Biochemist: The target is the head-to-tail connector complex protein: MSLDPMTSVVPFLRGQSDIPTGSVVGDMNDREVGDTTVYVYVEDGYRFLRDVGDRIYVSYEVYSLDRGEAVNLSLVVRKHLLEGFRDVSLGDLYFLDSHDEEYPNYEPDASSREHVYCGVVSLYCVEN

The starting minibinder is: QEEDEEEARNEFRRRILEALEEFLRELEAAQRRGRMSEEDEEDIEILERIIRRLRELLAAAAQ

The two are predicted to dock like this:
Amino acid sequence: MSLDPMTSVVPFLRGQSDIPTGSVVGDMNDREVGDTTVYVYVEDGYRFLRDVGDRIYVSYEVYSLDRGEAVNLSLVVRKHLLEGFRDVSLGDLYFLDSHDEEYPNYEPDASSREHVYCGVVSLYCVEN
Amino acid sequence: QEEDEEEARNEFRRRILEALEEFLRELEAAQRRGRMSEEDEEDIEILERIIRRLRELLAAAAQ
């Protein structure tokens, strides 16, 4: 696959009404400590449909100064990744389905004292 | 216009379904011979779910 699936995933998550406006990012460059943040990126991937499709491991890390917000938002993100990528075209990619790889786990940032929940959902996609 | 786009999407779904069914047959043959990779074993359940969903979508569109 020659397209970055984050060009589909980030705009999709940004469009969800139960995810805070401005929180979804594909990089941490402009982030400040204390910003409620949904950081998403491709952790890994491999070809599953002989030269046509990929299985992509999408990691999400949810940051907040409020632990309850961090965990609840991580579960909202997880829900959208599991439910919103079934038989849907987003940009130049068609998403077939998703699979829950890692339930959100508590991984606090010792240096910033932020609460962080991290999880992984795999997405199955082909180019349109 | 929207009906043409939906029909094109259904034709795309049919092509993907055929590819997935062929791949599943290859994996099932490998499984019977004990030559399945770890990634392929995990994919069988997921492929079966995707195939079932595509078949259901295409059956509904034929109504």

Structural biologist: All the structures and binding changes we discuss are computed predictions, not measurements.

Biochemist: The first round is S37N. The binder's Ser37 sits in a loop and has no lasting contact with the target. Does S37N bring about stronger predicted binding than the starting design's?

Structural biologist: No, predicted binding is about the same. Asn37 makes no lasting contact either, and although binder Ala19 now meets target Leu49, the starting design remains our baseline.

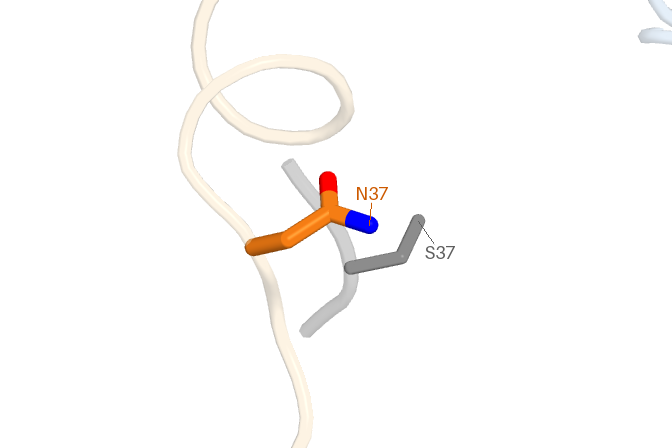
S37N, with the old binder laid onto the new pose and no target residue near enough to draw; close-ups show the old side chain in gray, the new in orange and target residues in blue. These views use one predicted model apiece and draw its polar contacts as dashes; the discussion ignores those that don't recur across predictions.

Biochemist: Glu42, on the binder's second helix, forms a salt bridge with target Arg55 but lies near the like-charged Glu101. Does modelled binding get worse or better with E42R?

Structural biologist: Most likely neither. Arg42 pairs with the target's Glu101 and rests against His99, but now has Arg55 as a like-charged neighbour. Attraction and repulsion probably just trade places.

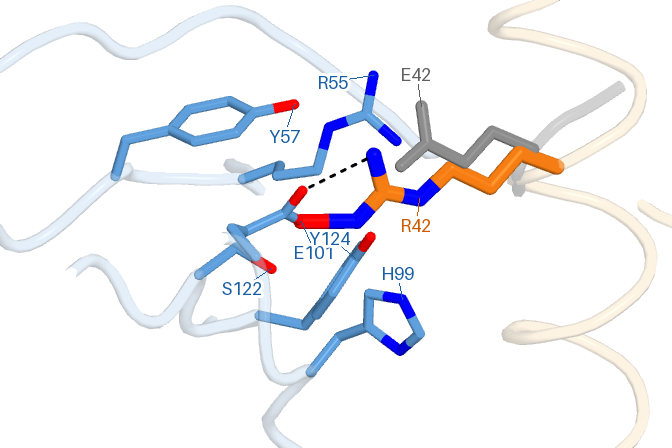
E42R, with target residues including Arg55, His99 and Glu101.

Biochemist: Glu26, on the binder's first helix, forms a salt bridge with target Arg50. With E26Q, is predicted binding tightened or loosened?

Structural biologist: Seemingly neither. The neutral Gln26 keeps no regular contact with the target, which suggests the bridge contributes little, as is common for ion pairs exposed to water.

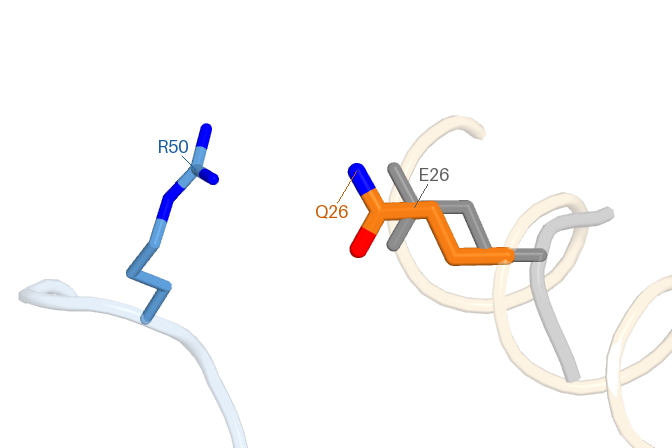
E26Q beside target Arg50.

Biochemist: Glu39, in the binder's second helix, lies against target Tyr46. Is the E39P variant predicted to bind worse than the baseline?

Structural biologist: No, it comes out equivalent, so the baseline stands. Pro39 gives up that contact and only grazes target Arg55. The early turn of a helix often accepts proline, which may help here.

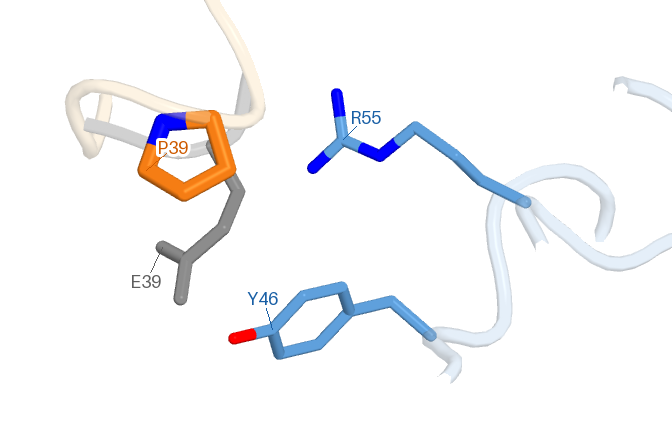
E39P with target Tyr46 and Arg55.

Biochemist: Phe23, on the binder's first helix, leans on target Phe48. Which word fits the F23Q variant's predicted binding: stronger or weaker?

Structural biologist: Stronger, and F23Q joins the baseline. Gln23 hydrogen-bonds to the backbone of target Phe48 and packs against its neighbour Leu49. An amide can satisfy a strand's backbone group as a phenyl ring cannot, which plausibly explains the gain.

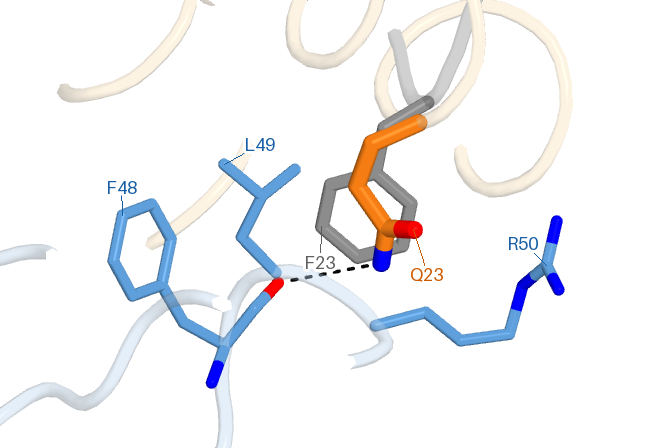
F23Q with target Phe48, Leu49 and Arg50.

Biochemist: The binder's Leu47 also touches target Phe48, from the second helix. Does L47I leave the computed affinity intact?

Structural biologist: Yes, it is essentially unchanged. Ile47 meets the same ring, so the two hydrophobic isomers look interchangeable in this setting. The baseline keeps leucine.

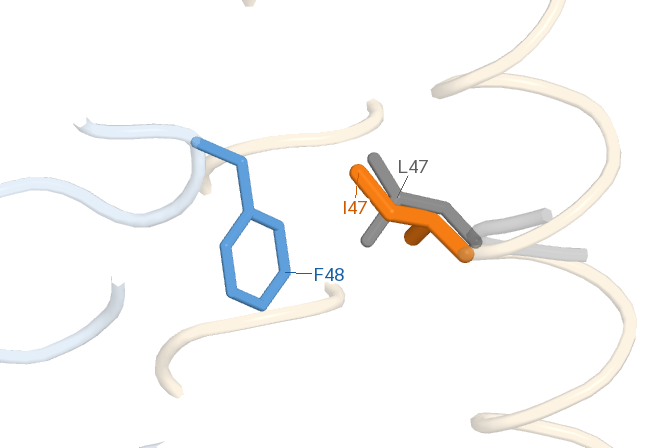
L47I beside target Phe48.

Biochemist: In the baseline, Ala19 on the binder's first helix rests on target Leu49. Does A19G bring about stronger predicted binding?

Structural biologist: No, predicted binding weakens. Gly19 hardly reaches Leu49, and binder Asp43 loses both its packing against target Tyr46 and a hydrogen bond to target Tyr124. Removing the methyl group probably costs a small hydrophobic contact, and glycine may also loosen the helix.

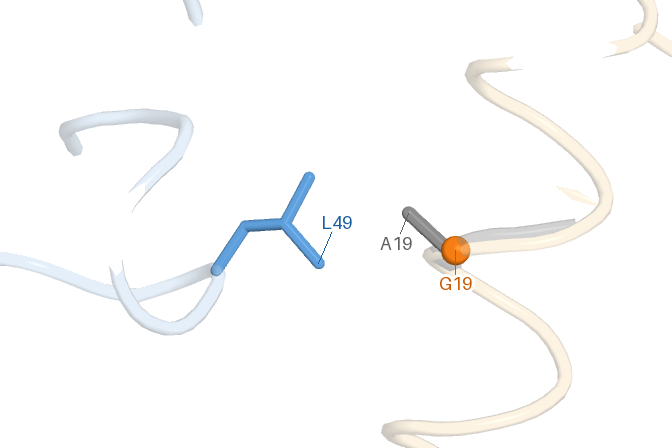
A19G beside target Leu49.

Biochemist: Ile50, on the binder's second helix, sits against the target's Leu96, Asp97 and Tyr124. Does modelled binding get worse or better with I50V?

Structural biologist: Better, most likely, making the baseline F23Q/I50V. Val50 keeps Leu96 and Asp97 but lets go of Tyr124. Binder Asp43 now packs against that tyrosine, while binder Ile46 loses touch with target His99. The smaller side chain may let the helix settle more comfortably against the strands.

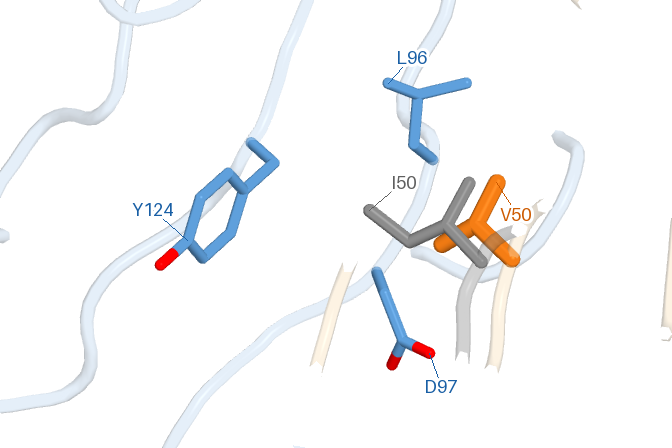
I50V with target Leu96, Asp97 and Tyr124.

Biochemist: On that same helix, Asp43 packs against and hydrogen-bonds to target Tyr46 and Tyr124, and forms a salt bridge with target Arg55. With D43W, is predicted binding tightened or loosened?

Structural biologist: Greatly loosened, by the look of it. The variant cannot be placed reliably on the target, so I can't describe its contacts. Presumably the bulky, uncharged tryptophan neither fits the space nor replaces the carboxylate's polar network.

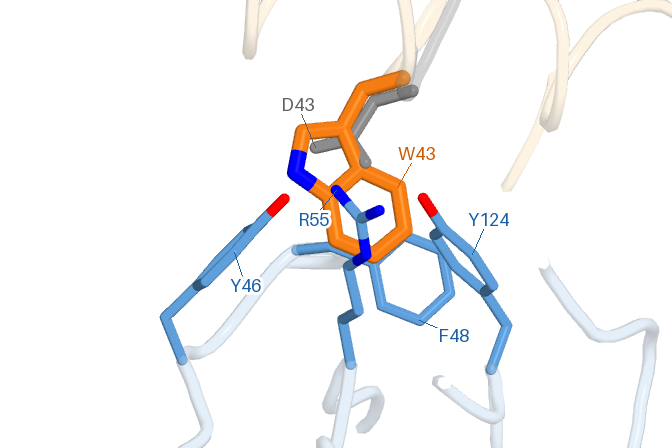
D43W, with the variant laid onto the earlier design's pose, among target Tyr46, Phe48, Arg55 and Tyr124.

Biochemist: This round returns to L47I, with binder Leu47 still against target Phe48. Is the variant predicted to bind worse than the current baseline?

Structural biologist: No, it is predicted to bind better, and the baseline becomes F23Q/L47I/I50V. Ile47 touches the same Phe48, so the contacts don't explain the gain. Only I50V distinguishes this from the earlier attempt, which suggests that the best shape at 47 depends on its neighbour one helical turn away.

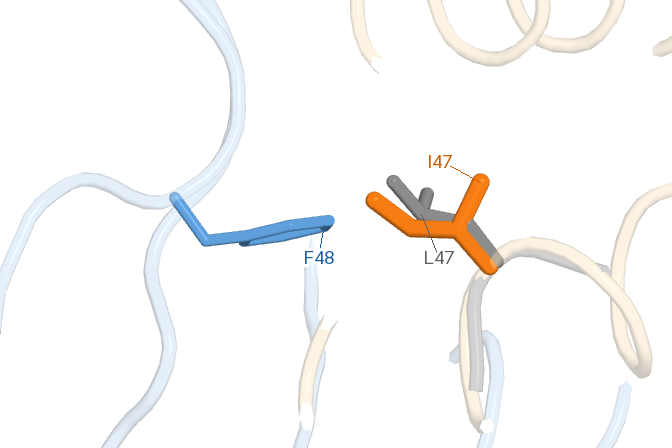
L47I in the F23Q/I50V binder, beside target Phe48.

Biochemist: Ala8, on the binder's first helix, has no consistent partner on the target. Is the A8E variant's predicted binding stronger or weaker?

Structural biologist: Neither; about equal. Glu8 finds no partner either, so the added charge probably lies too far from the target to matter.

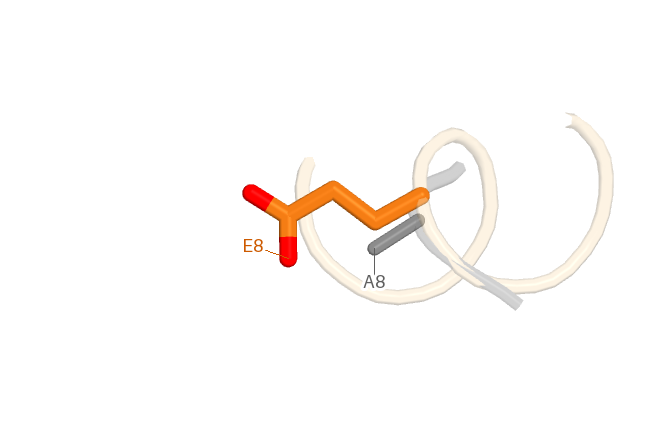
A8E, with no target residue near enough to draw.

Biochemist: E39P comes up again, with binder Glu39 still lying on target Tyr46. Does the substitution leave this baseline's computed affinity intact?

Structural biologist: No, computed affinity drops. Pro39 keeps the contact with Tyr46, so there is no obvious lost interaction to blame. Perhaps the altered interface is less tolerant of proline or of losing the charge. A substitution that is neutral in one sequence can be costly in another.

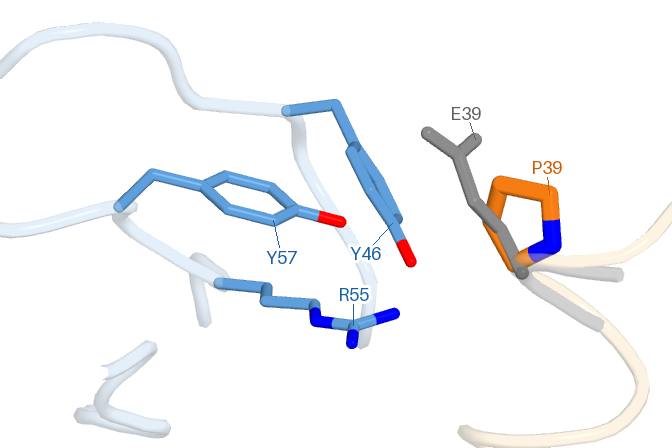
E39P with target Tyr46, Arg55 and Tyr57.

Biochemist: Arg53, on the binder's second helix, forms a salt bridge with target Asp97, hydrogen-bonds to the backbone of target Leu96, and lies against target Arg86 despite their like charges. Does R53I bring about stronger predicted binding?

Structural biologist: No, predicted binding weakens sharply. Ile53 retains only the packing against Arg86. Losing the salt bridge and backbone bond apparently far outweighs any relief from repulsion.

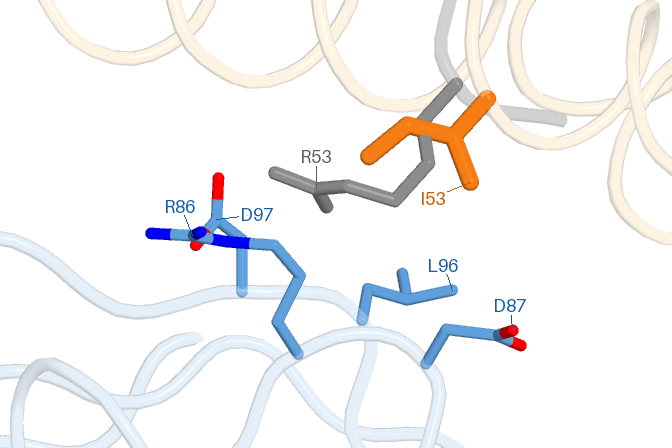
R53I with target Arg86, Asp87, Leu96 and Asp97.

Biochemist: Arg13, on the binder's first helix, makes a salt bridge with target Asp87. Does modelled binding get worse or better with R13L?

Structural biologist: Most likely neither. Leu13 settles against target Tyr94, while binder Arg53 picks up a salt bridge with Asp87. These may offset the lost pairing, and the baseline keeps Arg13.

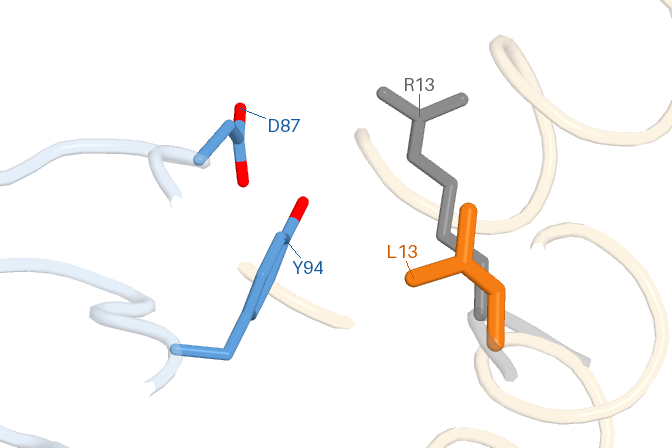
R13L with target Asp87 and Tyr94.

Biochemist: Back to binder Glu39 and its contact with target Tyr46. With E39L, is predicted binding tightened or loosened?

Structural biologist: Loosened, by the look of it. Yet Leu39 touches both Tyr46 and Phe48 on the target, binder Asp40 gains a salt bridge with target Arg55, and binder Glu42 gains a hydrogen bond to target His99. Those additions don't account for the result. Since proline also falls short on this baseline, glutamate's charge or polarity may matter here.

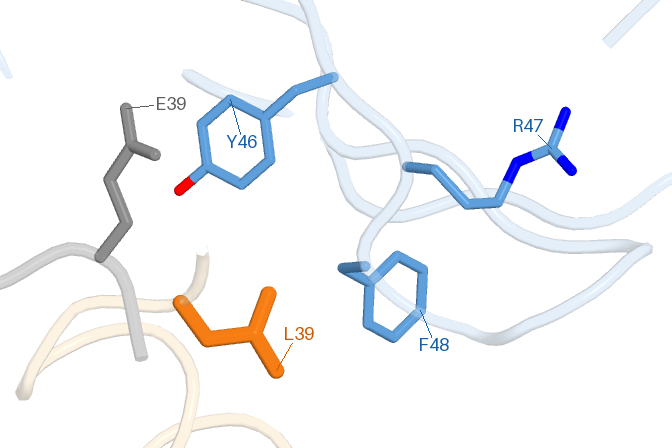
E39L, with the old binder laid onto the new pose, near target Tyr46, Arg47 and Phe48.

Biochemist: Binder Ala19 still rests on target Leu49. Is the A19R variant predicted to bind worse than the baseline?

Structural biologist: No, it comes out equivalent, and alanine stays. Arg19 holds on to Leu49 and hydrogen-bonds to the backbone of target Arg50, whose nearby positive charge may cancel the benefit. Taken with the glycine result, this suggests the position needs a helix-friendly side chain that reaches Leu49.

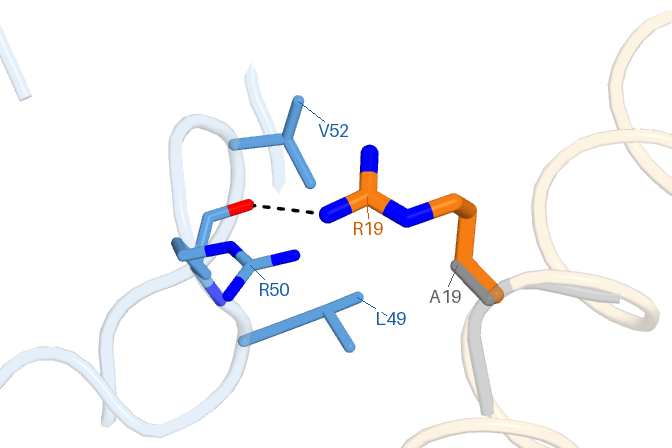
A19R with target Leu49, Arg50 and Val52.

Biochemist: Arg49, on the binder's second helix, forms a salt bridge with target Asp97 and a hydrogen bond to the backbone of target Ser98. Which word fits the R49F variant's predicted binding: stronger or weaker?

Structural biologist: Weaker, by a wide margin. Phe49 merely lies against Asp97, with both polar interactions gone. Binder Arg53 also loses its bond to the target's Leu96 backbone, and binder Asp43 its packing against target Tyr124, so Arg49 probably helps seat the whole helix.

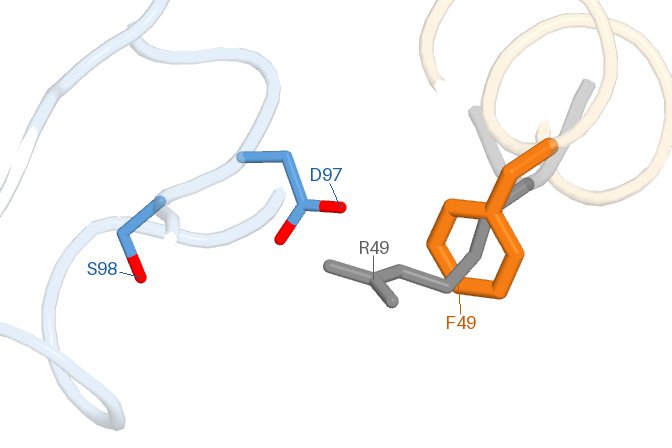
R49F with target Asp97 and Ser98.

Biochemist: Which design comes out best overall?

Structural biologist: F23Q/L47I/I50V, which is predicted to bind far better than the starting design and has a confidently modelled interface. Its sequence is: QEEDEEEARNEFRRRILEALEEQLRELEAAQRRGRMSEEDEEDIEIIERVIRRLRELLAAAAQ

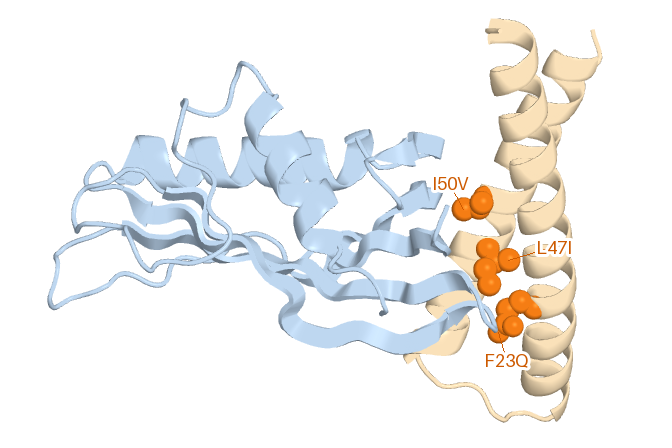
The whole final complex, with the target in pale blue, the binder in pale orange and the side chains changed by F23Q/L47I/I50V as orange spheres.

Biochemist: So what does this target want from a binder?

Structural biologist: The predictions favor charged, hydrogen-bonding anchors on the binder's second helix. Asp43 engages the target's Tyr46, Arg55 and Tyr124, while Arg49 and Arg53 pair with target Asp97 and bond to the backbone on either side of it. The largest predicted losses come from putting hydrophobic residues at these positions.

Around those anchors, fit seems to count for more than bulk. The predictions favor valine at binder position 50, against target Leu96 and Asp97, and, once that valine is present, isoleucine at 47 against target Phe48. On the first helix they favor glutamine at 23, bonding to the target's Phe48 backbone, and a side chain at 19 that reaches target Leu49, for which alanine is enough. Binder Phe12, Ile16 and Leu20 also supply hydrophobic contacts, though no substitution tests them.

Glycine at 19 is best avoided, as are proline and leucine in place of Glu39 in the improved binder. Binder positions 8, 13, 26, 37 and 42 look more forgiving, each accepting the one substitution tried with little predicted change.